The target is a GST N-terminal domain-containing protein from Gammaproteobacteria.

Target sequence: MYTLYFIPSACSLAIQVMLRELNQAFTLVNQQSTENFIAVNPANVVPALVENGKVYTEGAAIMLHLLRTHPSELWPSSVGLQQQTIEDLMFANASMHPAYGRLFFATHAIANEQARQLFLEEAAKQINKLWQVVGLRLAQRENEGGYLGGRMPGAADIFLAVYARWGAHFFVDIQIPDNVQQMLESVMARQSFKAALLAEQSST

Starting binder sequence: GLTEDDLDELTEIFLEQLRKVPRDSDPEAWARKYLRLMRRQYRRSLSDEGFARLARKVYAAAEEVRAERAR

Backbone model:
């Protein structure tokens, strides 16, 4: 039994989707209504996943823990394919996520409206370069399911779908290649993703 | 495709962002920009009919802000 601390539509949404894809039981706790959340996670961010009193933090690390603990096609037996899985996940968490983070930072930290908009537009150009990389990786894989994870969405696919939803919060031109857009829409159309969105609404 | 709840969410996001842009800017111009961006971003999941419904909601939100600023 897991407890997942979440903020609506944040990276914790991806962890919830993965728990559902792996058929794992969990409860949700809204971080924003949790007193002294720093006692749970000193970094004061979500996701935070609790299992048997142990707290797991960092979205990529949480995903790896889930994949290695609950056998599925998403954690292959070969070391080479495991490396590819880790690289996809780290691209989502260490490249794409910080690139979107610049949009959120600028909105909060840059008071001058014209300067803020110029910064946002430059940040979006960097995001677009990363989406091109995802497009090239998907094309190279030629997976039958159309995901980086193979026949079913992997941790990276799920994180990328969550990040893609953030783009609407900014007046910037984010350009996602057609093959990537198709993959992201397939992730969001899954029952696991729909149920996760509903559960976040019900738990607030 | 995008549901009515999805269109409401996109409209609420537009409203939040519109209130952060320069107050002397034209809300309708921002609505047109947003709709162009959303048409491109959701080109696979947003039908012509869905886009028309989104546009109606977004322009109504822009007019609401214009009316608020005129008070």
């Amino acid at each position: 039994m897991y407890t997942l601390y979440f903020i609506p539509s944040a990276c914790s949404l991806a962890i919830q989707v993965m728990l559902r894809e792996l058929n794992q039981a969990f409860t949700l706790v809204n971080q924003q209504s949790t007193e002294n959340f720093i006692a749970v996670n000193p970094a004061n961010v979500v996701p935070a996943l609790v299992e048997n009193g142990k707290v797991y933090t960092e979205g990529a690390a949480i995903m790896l823990h889930l994949l290695r603990t609950h056998p599925s096609e998403l954690w292959p037996s070969s070391v080479g394919l495991q490396q590819q899985t880790i690289e996809d996940l780290m691209f989502a968490n260490a490249s794409m996520h910080p690139a979107y983070g610049r949009l959120f930072f600028a909105t909060h930290a840059i008071a001058n409206e014209q300067a803020r908009q110029l910064f946002l537009e430059e940040a979006a150009k960097q995001i677009n370069k990363l989406w091109q990389v995802v497009g090239l990786r998907l094309a190279q894989r030629e997976n039958e399911g159309g995901y980086l994870g193979g026949r079913m969405p992997g941790a990276a696919d799920i994180f990328l779908a969550v990040y893609a939803r953030w783009g609407a919060h900014f007046f910037v031109d984010i350009q996602i290649p057609d093959n990537v857009q198709q993959m992201l829409e397939s992730v969001m159309a899954r029952q696991s993703f729909k149920a996760a969105l509903l559960a976040e609404q019900s738990s607030t | 495709g995008l549901t009515e709840d999805d269109l409401d969410e996109l409209t609420e996001i537009f409203l939040e962002q519109l209130r952060k842009v320069p107050r002397d800017s034209d809300p309708e111009a921002w609505a047109r920009k947003y709709l162009r961006l959303m048409r491109r971003q959701y080109r696979r999941s947003l039908s012509d009919e869905g886009f028309a419904r989104l546009a109606r909601k977004v322009y109504a939100a822009a007019e609401e802000v214009r009316a608020e600023r005129a008070r």

All structures and outcomes described here are computational predictions, and none has been confirmed by experiment.

## Round 1: Q17->M

Q17->M, in binder helix 1, outperforms the starting design in silico and becomes the incumbent. The glutamine hydrogen-bonds to the backbone of target H169 and lies against H169 and F171. Methionine gives up that bond but keeps the packing and extends it to target F170, while binder R40 gains packing against target D173. A flexible, nonpolar side chain appears to suit this aromatic patch.

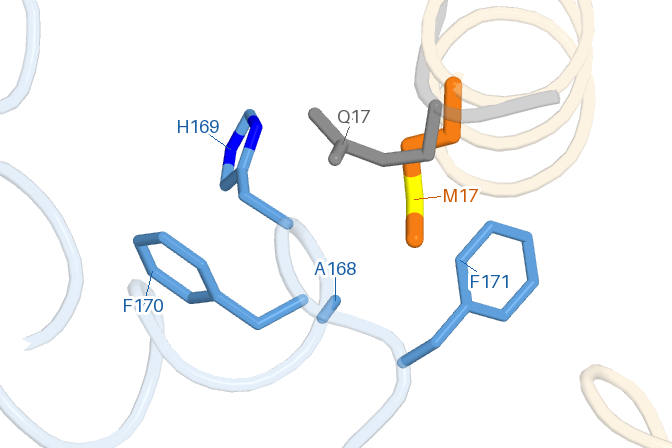
Q17->M, with the old side chain in gray, the new one in orange and target residues A168, H169, F170 and F171 in blue. The close-ups each come from a single predicted structure, whose polar contacts are dashed; some don't hold up in repeat predictions, and the text doesn't count them.

## Round 2: R43->W

R43->W, in the binder loop after helix 2, is computed to be strongly unfavorable. The arginine forms a salt bridge with target D178 and a hydrogen bond to the backbone of target I176. The tryptophan variant cannot be placed reliably on the target, plausibly because a bulky, neutral ring cannot replace the charge pairing.

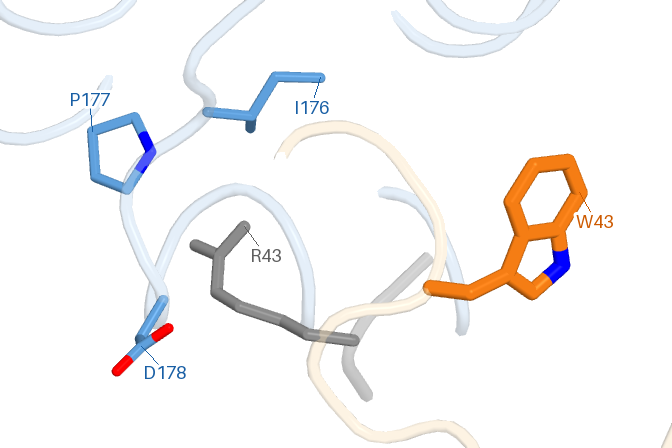
R43->W laid onto the earlier design's pose, with target I176, P177 and D178.

## Round 3: R44->N

R44->N, in the same loop, gives a poorer predicted binder than the incumbent. Arginine lies along target Q181, Q182 and E185 and forms a salt bridge with E185. Asparagine retains only packing against E185, so the loss of reach and charge probably accounts for the decline.

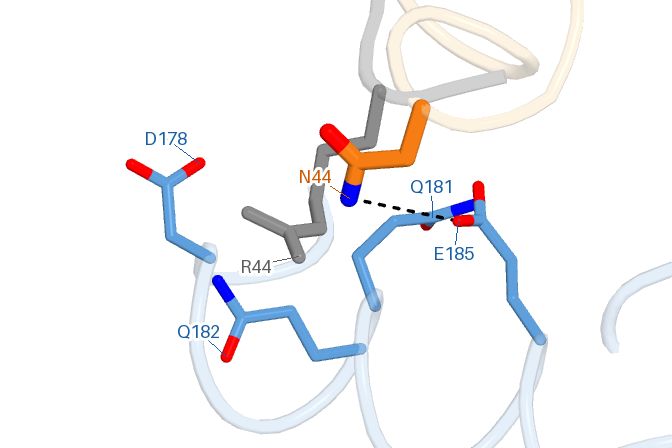
R44->N beside target D178, Q181, Q182 and E185.

## Round 4: K33->R

With K33->R in helix 2, the binder underperforms in silico by a wide margin. The lysine only grazes target Q117, E121 and F171, yet the arginine variant has no dependable modelled arrangement on the target. The charge is conserved, and such light contacts do not explain so large an effect.

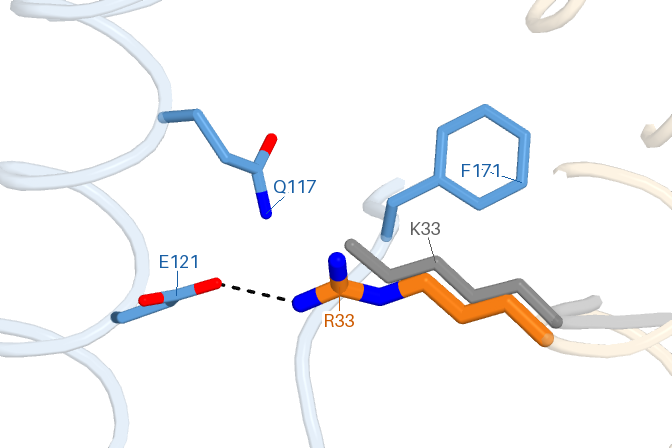
K33->R with target Q117, E121 and F171.

## Round 5: Q41->S

Q41->S, near the end of binder helix 2, yields a much poorer predicted binder. Glutamine hydrogen-bonds to the backbone of target A164, whereas with serine the binder's placement becomes uncertain. Serine can also form hydrogen bonds, but it is probably too short to span the gap.

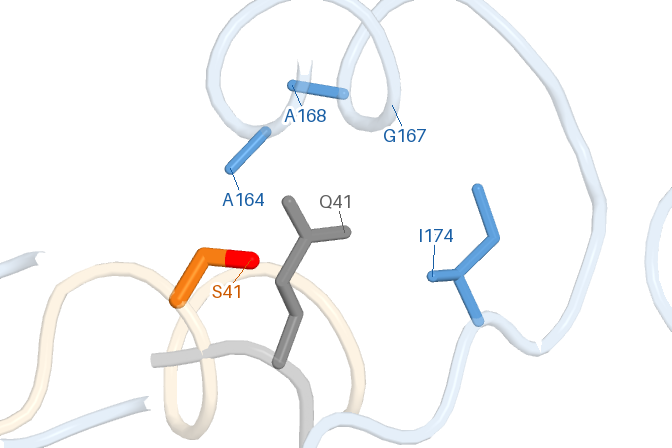
Q41->S near target A164, G167, A168 and I174.

## Round 6: K20->I

The helix 1 mutation K20->I is computed to be highly unfavorable. Binder K20 makes only marginal contact with target R116, and no well-defined complex emerges with isoleucine. The contacts offer no explanation, although a β-branched, hydrophobic residue may be ill suited to this helical position.

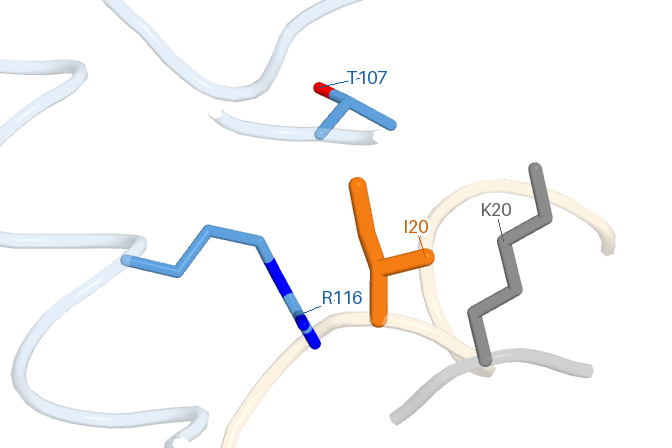
K20->I with target T107 and R116.

## Round 7: K33->W

K33->W, in binder helix 2, greatly underperforms the incumbent in silico. As with arginine, replacing a lysine that merely brushes target Q117, E121 and F171 leaves the docking unresolved. Both replacements end in broad, flat groups, which suggests limited room, but the contacts do not establish this.

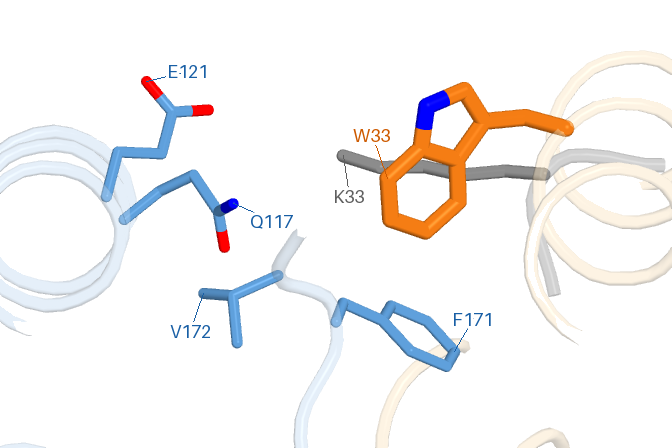
K33->W alongside target Q117, E121, F171 and V172.

## Round 8: Y34->F

Y34->F, also in helix 2, makes the design a far poorer predicted binder. The tyrosine rests against target F171 and hydrogen-bonds to the backbone of target A168. Phenylalanine lacks only the hydroxyl, yet the variant has no reliable placement. The hydrogen bond therefore seems important, perhaps because it holds the ring in position beside F171.

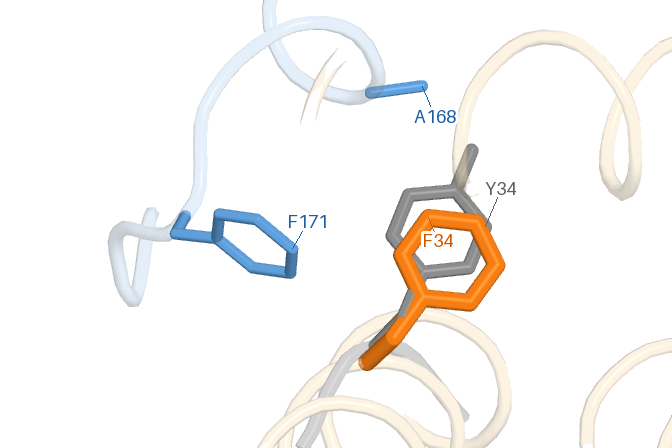
Y34->F with target A168 and F171.

## Round 9: V21->K

V21->K, in the binder loop after helix 1, is computed to be strongly favorable and joins M17 in the new incumbent. Valine makes only glancing contact with target E113 and F171. Lysine forms a salt bridge with E113 and packs against F171. It likely suits both neighbors, offering a hydrocarbon stem to the aromatic ring and a positive tip to the carboxylate.

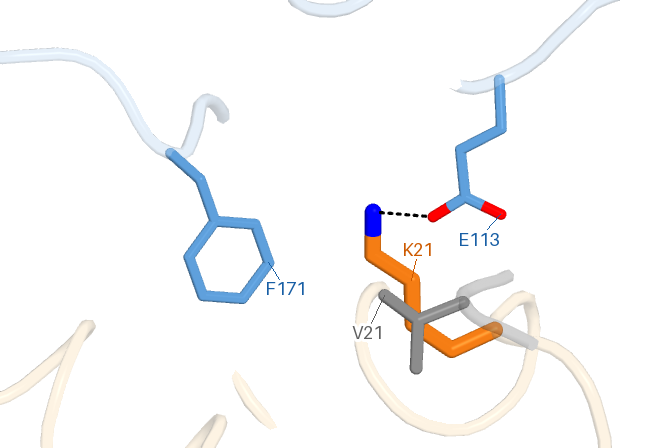
V21->K with target E113 and F171.

## Round 10: Q41->R

Q41->R, in helix 2, produces a better predicted binder and is carried forward with M17 and K21. The glutamine bonds to the backbone of target A164 and, through its own backbone, to target Q181. Arginine drops the A164 bond, lies against target I174 and I176, and hydrogen-bonds to Q181.

Nearby, binder S45 gains a hydrogen bond to target E185, while binder R44 loses its salt bridge with E185 and its packing against target Q182. Together with the serine result, this suggests that reach matters more at position 41 than the particular bond to A164.

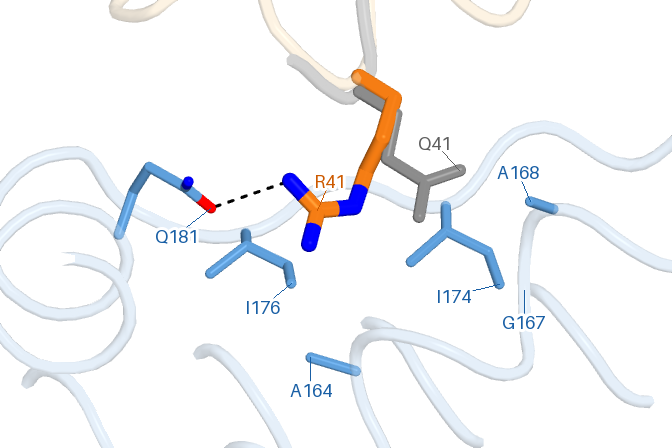
Q41->R among target A164, G167, A168, I174, I176 and Q181.

## Round 11: M38->Y

In binder helix 2, M38->Y underperforms severely in silico. Methionine sits against target A168, and the tyrosine variant yields no trustworthy model of the complex. A rigid ring may not fit where a flexible chain approaches the small alanine on the target helix.

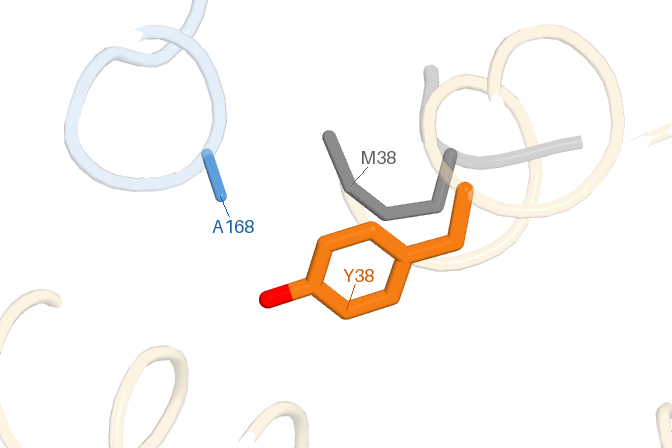
M38->Y next to target A168.

## Round 12: P22->V

P22->V, in the binder loop after helix 1, is computed to be unfavorable. Proline and valine both just skim target E113, so the contacts do not account for the difference. Proline's constrained backbone may help to shape the loop that presents binder K21.

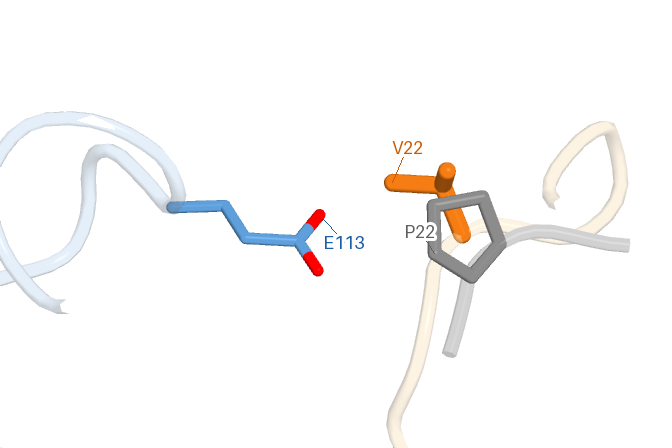
P22->V with target E113.

## Round 13: M17->R

M17->R, in helix 1, gives a much poorer predicted binder than the incumbent. Arginine keeps the packing against target H169 and F171 and restores the hydrogen bond to the H169 backbone, but loses target F170. Elsewhere, binder K21 gains packing against target E113, and binder K33 gains a salt bridge with target E121. These additions do not compensate. Since glutamine also trails methionine, nonpolar coverage of the patch seems more valuable than the hydrogen bond.

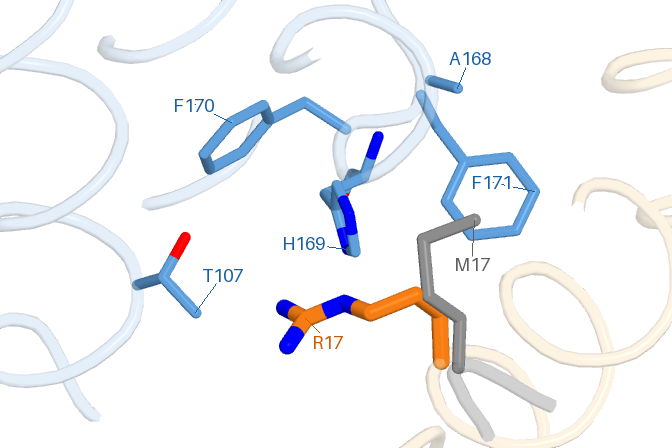
M17->R with target T107, A168, H169, F170 and F171.

## Round 14: Y42->F

Y42->F, at the end of binder helix 2, is computed to be about neutral, and the incumbent keeps its tyrosine. Y42 has only a faint contact with target Q181, and phenylalanine makes no persistent contact. Unlike the hydroxyl of binder Y34, this one appears to contribute little.

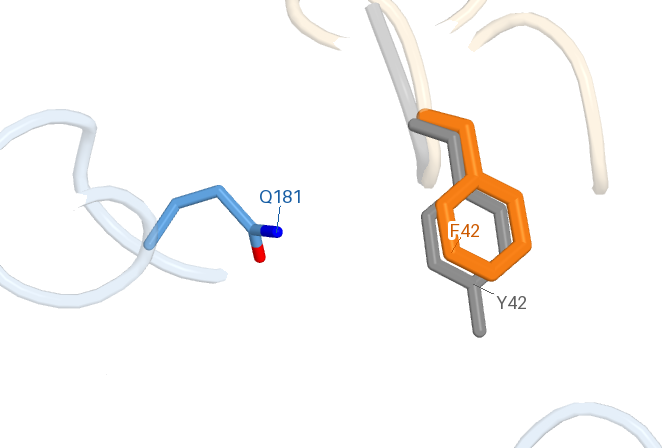
Y42->F near target Q181.

## Round 15: F14->Y

F14->Y, in binder helix 1, underperforms the incumbent sharply in silico. Either ring packs against target F171, but in the variant binder R41 loses its packing against target I174. The added hydroxyl may be costly in nonpolar surroundings or may shift the helices, though the small change in contacts does not readily explain the size of the effect.

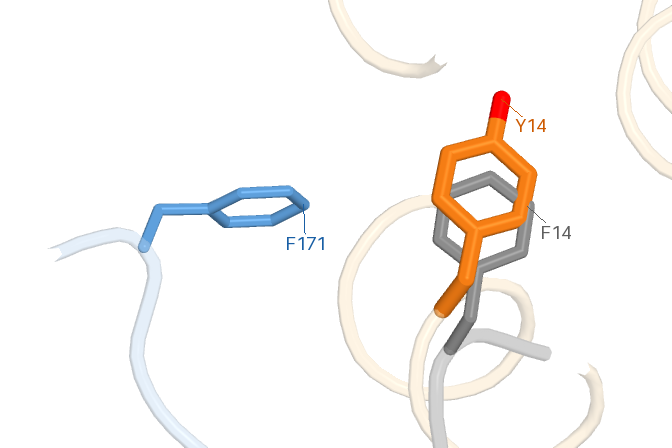
F14->Y beside target F171.

## The final design and what the target favors

The best design carries Q17->M + V21->K + Q41->R. It is a far better predicted binder than the starting design, and its interface is modelled with confidence.

Final binder sequence: GLTEDDLDELTEIFLEMLRKKPRDSDPEAWARKYLRLMRRRYRRSLSDEGFARLARKVYAAAEEVRAERAR

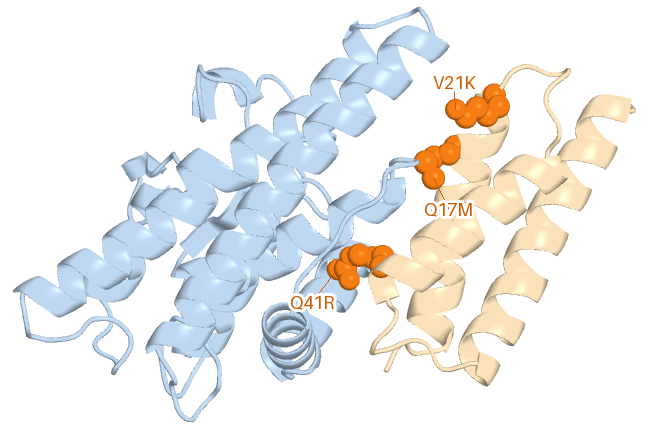
The final complex, with the target in pale blue, the binder in pale orange and the side chains changed by Q17->M + V21->K + Q41->R as orange spheres.

The predictions favor a largely nonpolar surface around target F171, supplied by binder F14, M17, W30, Y34 and L37 together with the long side chains of K21 and K33. Binder I13 and M38 extend this surface over target A168. Position 17 does best with a flexible hydrophobic chain that also reaches target F170, and position 34 with a tyrosine that bonds to the backbone of A168.

Around this core, the predictions favor long side chains and complementary charges. Binder K21, R40 and R43 pair with target E113, D173 and D178, respectively, and binder E9 pairs with target R165. Binder R41 reaches target I174, I176 and Q181, binder R44 lies against target D178 and Q181, and binder S45 bonds to target E185.

The computed outcomes argue against short side chains at binder positions 41 and 44, tryptophan at 43, bulkier residues at 33 and 38, added polarity at 14 and 17, and loss of the hydroxyl at 34. They also favor keeping binder K20, P22 and K33, whose replacements are predicted to be costly despite the light contacts of the original residues.